Designing an antibody against a Brevibacillus phage ABA sandwich domain

The surface this binder covers is a patch of short strands and their connecting loops, bordered by helices, where aromatic and aliphatic side chains lie among polar ones. It belongs to the target, a phage ABA sandwich domain-containing protein from Brevibacillus, and the sequence shown may be one domain of it.

Target sequence: MTEQQIVLTLATKIMGWKRYGETDFWYGDNGNLFDSSLWNPLQNIADAWMIMEKIKDTDIGDDFDDIMDHFNLTQITPEKIGRTVYCLTQR

The binder is an antibody Fv with a heavy chain (HC) and a light chain (LC).

Starting design: VH: EVQLVESGGGLVQPGGSLRLSCAASGFTYSNYLMHWVRQAPGKGLEWVAYIVSSSGSSYYADSVKGRFTISADTSKNTAYLQMNSLRAEDTAVYYCARLNIVDSPPPPNFLYWGQGTLVTVSS VL: DIQMTQSPSSLSASVGDRVTITCRASQSDDIAVAWYQQKPGKAPKLLIYSDTKLASGVPSRFSGSRSGTDFTLTISSLQPEDFATYYCQQYLSDPQTFGQGTKVEIK

Here is the predicted structure of the unmutated complex.
């Protein structure tokens, strides 16, 4: 299970994005077309925040909040956020 | 104001060649996906091809594969459709249409269309 | 390849009528549908993208919906400027494909 596979799962299952044809671009909820290589919630805090906003007020979001309550703010990294949400998608 | 202008259409005999141009102006994004879509007289729309400007990757409809080549010259803000081995069924108005590629998931992106250029393939 | 079967091929309507145009996709996985309006001698104009989303500057009387493989464009109250030909398009699956078109004429 590679970082690329985790990022793909977060993009498709959490963000709801689809690939534009055979290209390397995401087609987003608002019709945006952007390079898939420019989004990585395991490395970028702004990208990780997009995931947290998407799961807000959902069952995954509630479970995520319960898990994250056990960490101090310095332990909450993009990688922790992204891998935690990924694990919750696998149940 | 953004604008796409097609040119290069005209009358050509079967088996001949033409090169269409799609000149873009007013766009602030440097990367894009450019389509060619055609419409035979009195008929519907048919997708022809698209190209990703940054990589040059291109994709074609089966009806034109092997005969048409799409390309982009980013320094001139122009995309091209090289049409070879033309047939009567290639007679159509050819439109270019542009979809901007952005750095991150931003506000809605619109498909922009040119005015079209007529290609007539007739003996 | 995904086929888009559009119906009807033409219809006659009066100003104020509710108009419904349907496209059926041969497969529904991993596609999105756009709707276009085209007037004679003009390029197509985007009305609806991503099945249901209204394009910028398009009047709210236009709406799109999806049920399985059936996609619908609705004009709630037809206006004089709405007499045109309408096309559906599936995209996100290559090759991209259009429906055959629906001509909306004045009764």
């Amino acid at each position: 299970m590679t970082e690329q596979q985790i990022v793909l799962t977060l993009a498709t299952k959490i963000m709801g994005w689809k690939r534009y044809g055979e290209t390397d671009f995401w087609y987003g909820d608002n019709g945006n077309l952007f390079d898939s290589s420019l989004w990585n919630p395991l490395q970028n805090i702004a990208d990780a925040w997009m995931i947290m906003e998407k799961i807000k007020d959902t069952d995954i979001g509630d479970d995520f909040d319960d898990i994250m309550d056990h960490f101090n703010l310095t332990q909450i990294t993009p990688e922790k956020i992204g891998r935690t949400v990924y694990c919750l998608t696998q149940r | 104001e953004v604008q796409l202008v097609e040119s290069g259409g005209g009358l050509v005999q079967p088996g001949g060649s033409l090169r269409l141009s799609c000149a873009a102006s007013g766009f602030t994004y440097s990367n894009y996906l450019m389509h060619w879509v055609r419409q035979a007289p009195g008929k519907g729309l048919e997708w022809v091809a698209y190209i990703v400007s940054s990589s040059g990757s291109s994709y074609y409809a089966d009806s034109v594969k092997g005969r048409f080549t799409i390309s982009a010259d980013t320094s001139k803000n122009t995309a091209y459709l090289q049409m070879n081995s033309l047939r009567a069924e290639d007679t159509a108005v050819y439109y270019c249409a542009r979809l901007n590629i952005v750095d991150s998931p931003p506000p809605p992106n619109f498909l922009y269309w040119g005015q079209g250029t007529l290609v007539t393939v007739s003996s | 390849d995904i086929q888009m079967t559009q119906s009807p091929s033409s219809l006659s309507a009066s100003v104020g009528d509710r108009v419904t145009i349907t496209c059926r996709a041969s497969q529904s996985d991993d596609i999105a549908v756009a709707w276009y309006q085209q007037k004679p001698g003009k390029a197509p104009k985007l009305l609806i993208y991503s099945d249901t989303k209204l394009a910028s500057g398009v009047p709210s009387r236009f709406s799109g919906s999806r049920s399985g493989t059936d996609f619908t464009l609705t004009i709630s109250s037809l206006q004089p400027e709405d007499f045109a030909t309408y096309y559906c398009q599936q995209y996100l699956s290559d090759p991209q494909t259009f429906g055959q078109g629906t001509k909306v004429e004045i009764k």

Binder residues carry an HC or LC label, and numbering runs sequentially along each chain rather than following an antibody scheme. All structures and outcomes here are computed, not measured, so real binding may differ. Each candidate is made from and compared with the current lead, initially the starting design.

What does HC P105V do in CDR-H3?

Result: Predicted binding is about the same, and the swap is not kept. The proline rests against target W17, F34 and M50, while valine finds no steady partner. That hydrophobic contact therefore seems dispensable in this design.

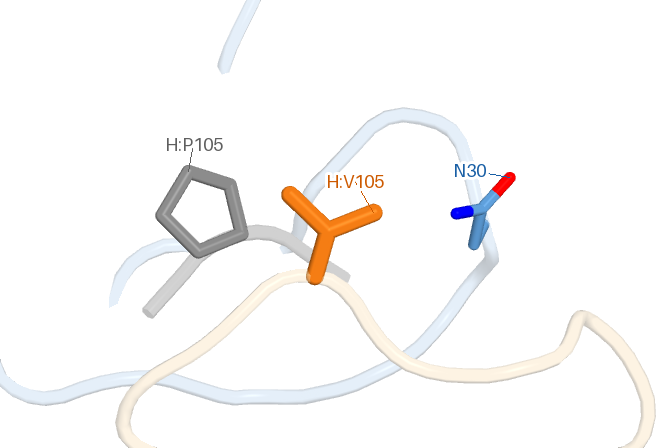
HC P105V near target N30, with the old binder laid onto the new pose, the old side chain gray, the new one orange and target residues blue. Here and below, any dashes link polar atoms that lie close in one sampled model; only those that persist from model to model count as bonds in the text.

How does HC Y59L + LC L92F, in CDR-H2 and CDR-L3, fare?

Result: This candidate is far less likely to bind, by the model, and is dropped. In the current lead, HC Y59 lies against target E22, while LC L92 nestles among target K18, Y20 and Y27 and forms a backbone-to-backbone hydrogen bond with G21. The candidate cannot be placed reliably, so its contacts are unknown. Phenylalanine may be too bulky for the leucine's site, but the two swaps cannot be separated.

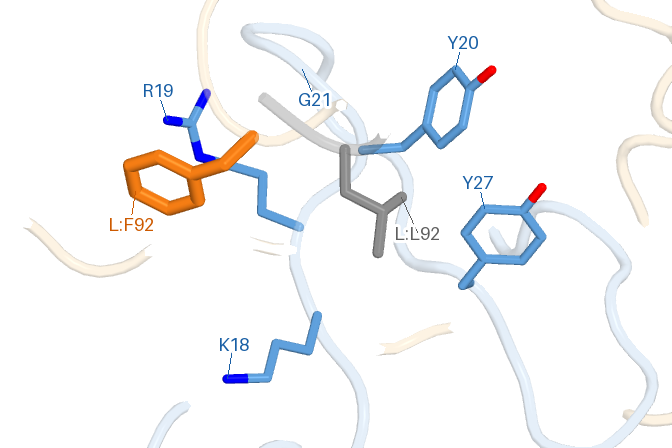
LC L92F with target K18, R19, Y20, G21 and Y27.

What happens with HC F110Q in CDR-H3?

Result: The model finds binding about as likely as before, so the current lead stays. Neither side chain holds a steady contact with the target, which may explain why exchanging an aromatic ring for a polar amide matters little.

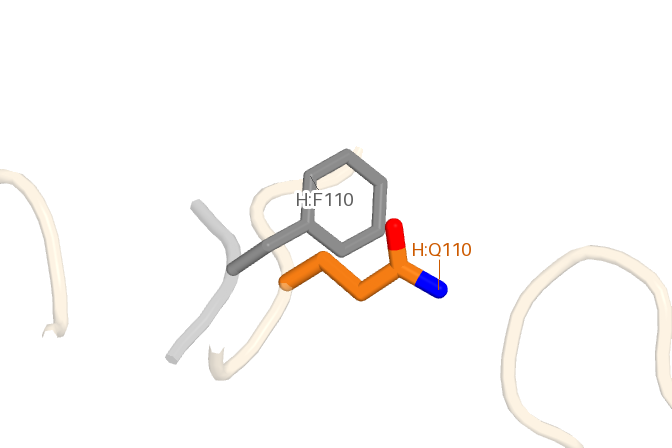
HC F110Q, with no target residue close enough to draw.

What comes of LC Q96E in CDR-L3?

Result: It is predicted to bind better and becomes the current lead. Both glutamine and glutamate hydrogen-bond to target Y20, but a charged carboxylate can be a stronger acceptor for a tyrosine hydroxyl, a plausible source of the gain. Meanwhile, LC Y49 loses its packing against target N30, as does LC D94 against target E22.

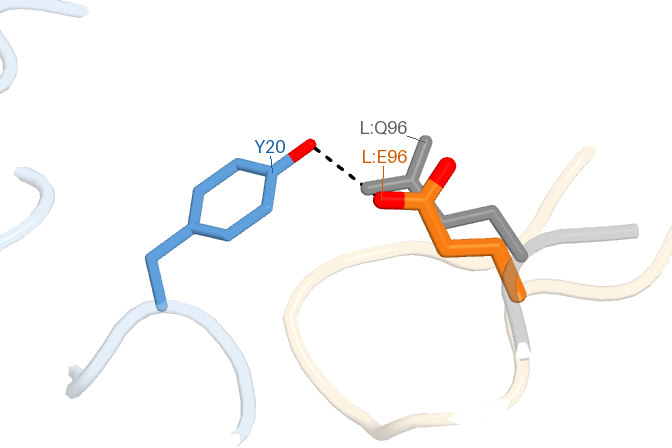
LC Q96E beside target Y20.

How does LC S50N in CDR-L2 compare?

Result: Predicted binding is essentially unchanged, and serine stays. The serine hydrogen-bonds to target Y27. The longer asparagine leans on that ring and bonds to the backbone of target G28 and D29 instead, apparently an even trade.

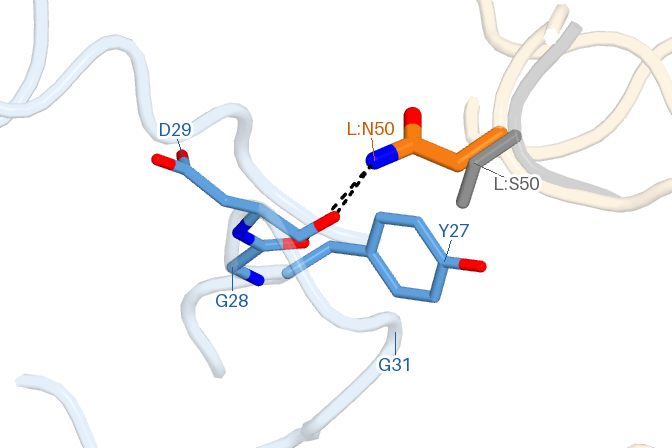
LC S50N with target Y27, G28, D29 and G31.

What about HC P106V + HC P107E, neighbours in CDR-H3?

Result: The candidate is about as likely to bind, by the model, and is not adopted. HC P106 sits against target N32, whereas valine meets target M50 and hydrogen-bonds through its backbone to N30. HC P107 has no steady contact, and glutamate only grazes target N30 and N32. LC Y49 regains target N30, but the rearrangement brings no evident advantage.

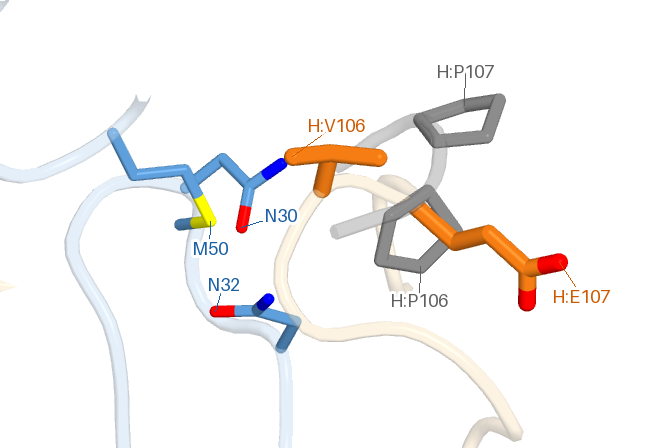
HC P106V + HC P107E near target N30, N32 and M50, with the old binder laid onto the new pose.

What does HC I101L + HC V102P do in CDR-H3?

Result: Predicted binding is worse, so the pair is set aside. HC I101 touches target F25 and L33, while leucine keeps only the latter. HC V102 forms a backbone-to-backbone hydrogen bond with target L33, which proline merely brushes. Proline lacks an amide hydrogen and restricts the backbone, so it may break this pairing, though either swap could contribute. New packing of HC H35 on target Y20 and HC V52 on target T23 does not compensate.

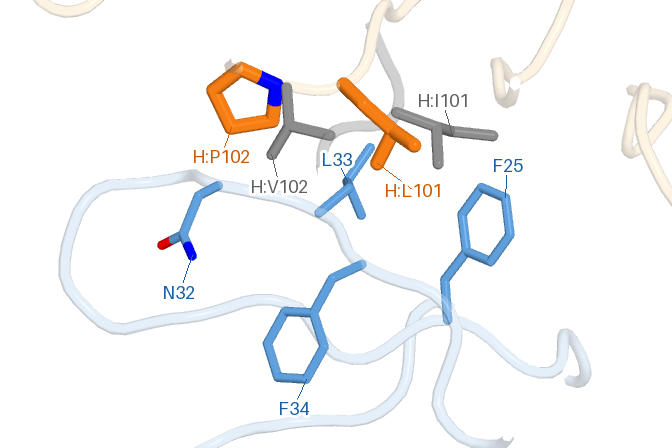
HC I101L + HC V102P with target F25, N32, L33 and F34.

How does HC S104R + LC L92I, in CDR-H3 and CDR-L3, turn out?

Result: By the model it is less likely to bind, and the current lead stands. HC S104 hardly reaches target N32, whereas arginine forms a salt bridge with target D47 and a hydrogen bond to the backbone of L38. Isoleucine retains the contacts of LC L92. The contacts do not explain the decline, and they show that a new salt bridge need not mean a better design.

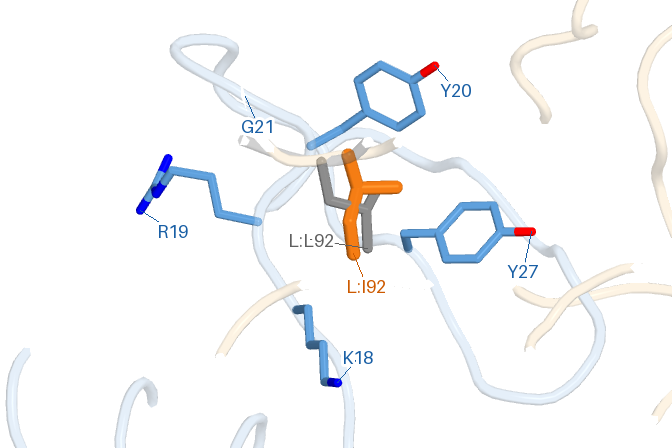
LC L92I with target K18, R19, Y20, G21 and Y27.

What follows from LC I31Q in CDR-L1?

Result: The candidate is predicted to bind worse and is dropped. Either residue hydrogen-bonds through its backbone to target K18. Elsewhere, LC S50 loses its hydrogen bond to target Y27, while HC H35 gains packing on target Y20 and LC Y49 on target N30. The cost may be indirect, through a shift in the neighbouring loops.

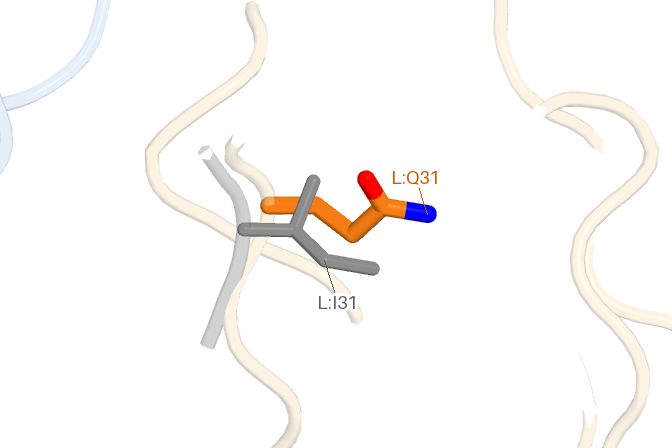
LC I31Q, with no target residue near enough to be shown.

What is the effect of HC L99I + LC Y49L, in CDR-H3 and the framework?

Result: Binding is predicted to be far worse, and neither swap is kept. Like HC L99, isoleucine contacts target Y20 and L33. LC Y49 lies against target G31, but leucine only skims Y27, N30 and G31, while LC K53 gains a hydrogen bond to target N30. Losing the flat ring or moving the aliphatic branch could spoil the fit, though the contacts hardly account for so large a drop.

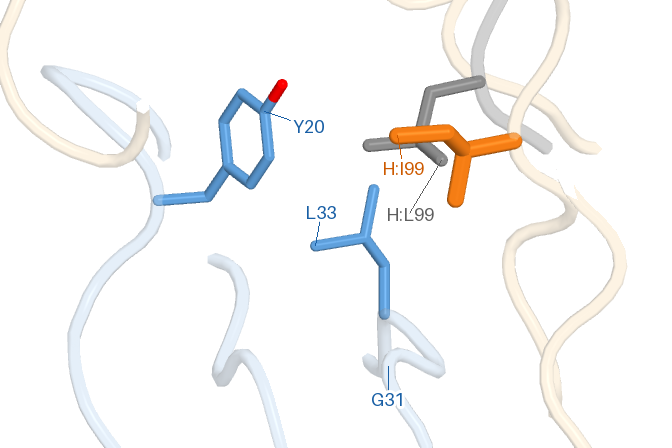
HC L99I with target Y20, G31 and L33.

How does HC N100E + HC N109S in CDR-H3 fare?

Result: This pair is more likely to bind, by the model, and both swaps enter the current lead. HC position 100 only grazes target L33 before and after. HC N109 makes a backbone-to-backbone hydrogen bond with target N30. Serine shifts that bond to target G31, rests against N32 and hydrogen-bonds to the backbone of target L33. The smaller residue may let the loop settle along this strand, although neither swap is tested alone.

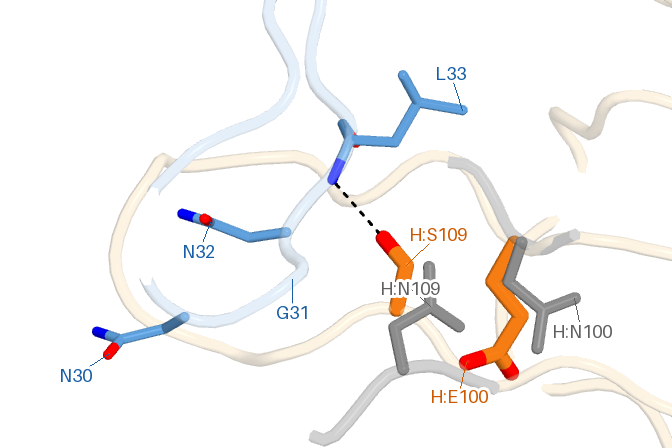
HC N100E + HC N109S with target N30, G31, N32 and L33.

What does LC K53R do in CDR-L2?

Result: It is predicted to bind about equally well, so lysine remains. Lysine touches target N30. Arginine keeps that contact and the positive charge, and adds packing and a hydrogen bond to the backbone at target D29. Extra contact with this loop seems to count for little.

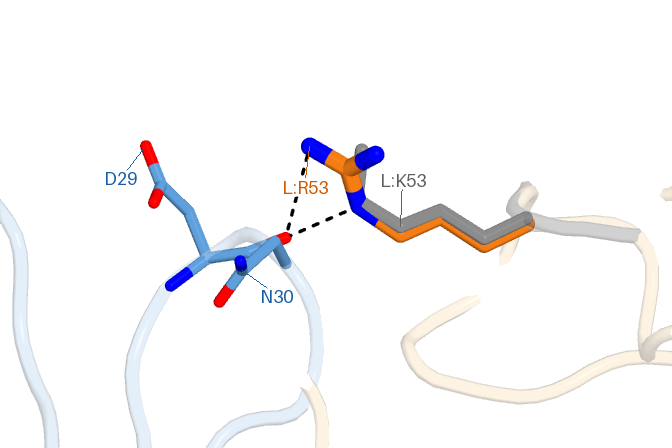
LC K53R beside target D29 and N30.

What happens with HC L99T in CDR-H3?

Result: The model makes binding less likely, and leucine is retained. Leucine spans target Y20 and L33, while the shorter, more polar threonine scarcely reaches the latter. HC H35 also loses its hydrogen bond to target Y20, and HC P105 loses its backbone bond to target N32 and its packing on F34. Leucine's hydrophobic reach appears to support the surrounding interface.

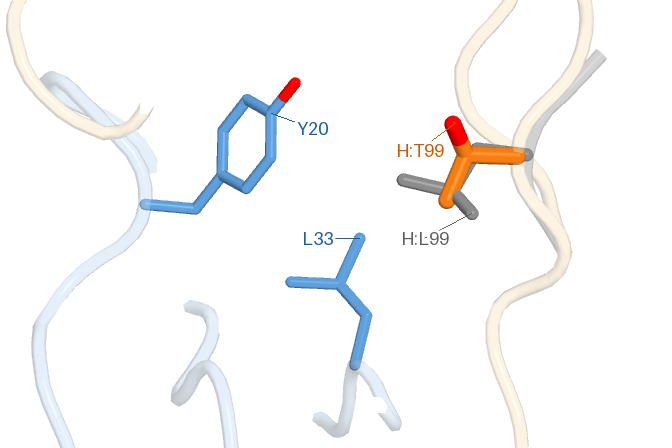
HC L99T with target Y20 and L33.

What comes of HC P105L + LC L92W, in CDR-H3 and CDR-L3?

Result: The candidate is predicted to bind far worse and is discarded. In the current lead, HC P105 meets target F34 and M50 and bonds through its backbone to N32, while LC L92 holds its place among target K18, Y20, G21 and Y27. No dependable arrangement emerges for the candidate. Since valine is tolerated at HC position 105, and phenylalanine at LC position 92 accompanies a similar collapse, the large tryptophan is the likelier cause, though this is unproven.

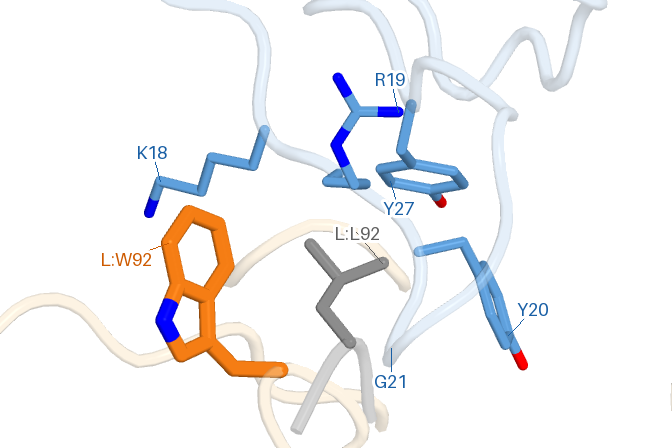
LC L92W laid onto the earlier design's pose, with target K18, R19, Y20, G21 and Y27.

How does HC Y59V + HC P106V, in CDR-H2 and CDR-H3, compare?

Result: It is predicted to bind better and takes over as the current lead. Valine gives up the contacts of HC Y59 with target E22 and T23. HC P106 brushes target N30 and N32, and its replacement brushes only N32. Elsewhere, HC P105 gains target W39 and LC Y49 gains target N30, while HC S109 loses its backbone bond to target G31 and LC K53 leaves target N30. The loops may settle more comfortably, but the contacts give no clear explanation and neither swap can claim the credit.

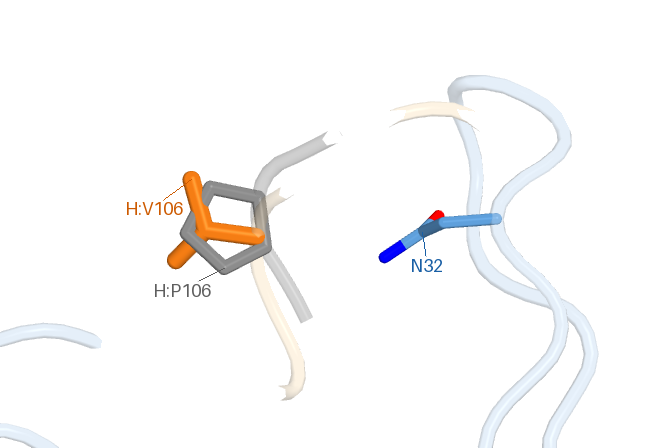
HC P106V beside target N32.

What does HC I101L + HC P105R do in CDR-H3?

Result: Binding becomes less likely, by the model, so the current lead is unchanged. Leucine keeps the contacts of HC I101 with target F25 and L33. Arginine forms a salt bridge with target D47 and still touches M50, but gives up the proline's packing on target F34 and W39 and its backbone bond to N32. HC L33, HC V52 and HC V102 gain contacts with target F25, T23 and N32 respectively, and LC Y49 loses target N30. The charge may be poorly suited here, but HC I101L appears in an earlier decline too and could be responsible.

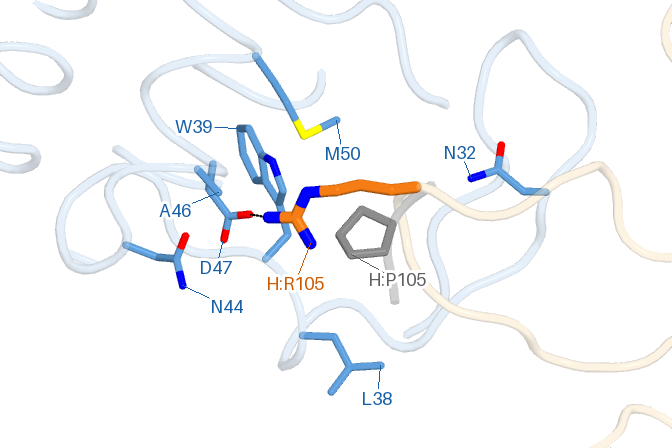
HC P105R with target N32, L38, W39, D47 and M50 among the residues drawn.

Which design comes out best overall?

It carries HC Y59V + HC N100E + HC P106V + HC N109S + LC Q96E. It is predicted to bind far better than the starting design, and its interface is modelled with confidence.

Final design: VH: EVQLVESGGGLVQPGGSLRLSCAASGFTYSNYLMHWVRQAPGKGLEWVAYIVSSSGSSVYADSVKGRFTISADTSKNTAYLQMNSLRAEDTAVYYCARLEIVDSPVPPSFLYWGQGTLVTVSS VL: DIQMTQSPSSLSASVGDRVTITCRASQSDDIAVAWYQQKPGKAPKLLIYSDTKLASGVPSRFSGSRSGTDFTLTISSLQPEDFATYYCQQYLSDPETFGQGTKVEIK

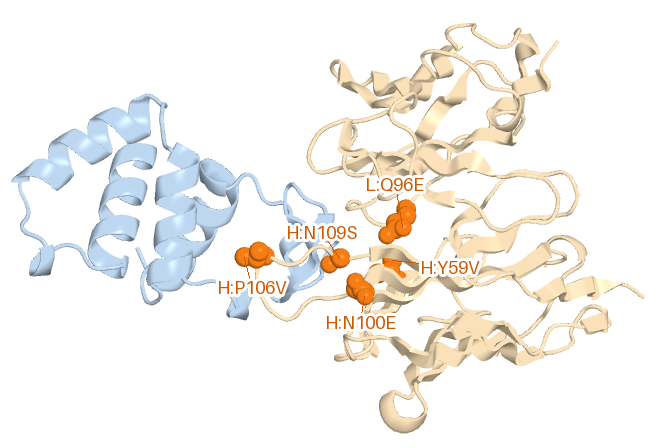
The whole final complex, with the target pale blue, the binder pale orange and side chains that differ from the start as orange spheres.

What does this target want from a binder?

The predictions favor hydrophobic cover over target Y20, F25, Y27 and L33, chiefly from leucines at HC positions 33 and 99 and LC position 92, with HC I101 and HC V52 alongside and the rings of HC Y50 and LC Y91. They also favor polar partners for the tyrosine hydroxyls. HC H35 and LC E96 serve target Y20, with glutamate preferred to glutamine, while LC S50 and LC Y91 serve target Y27. The best design bonds to the backbone of target L33 through the backbone of HC V102 and through the small HC S109.

The predictions argue against threonine at HC position 99 and glutamine at LC position 31. With less certainty, because the swaps come in pairs, they discourage replacing LC L92, especially with an aromatic residue, as well as HC L99I, HC I101L, HC V102P and LC Y49L. There is more latitude at HC positions 106, 107 and 110 and LC positions 50 and 53. Neither candidate that reaches target D47 with an arginine improves, so the predictions favor preserving the close fit around target Y20 and L33 over adding contacts at the rim.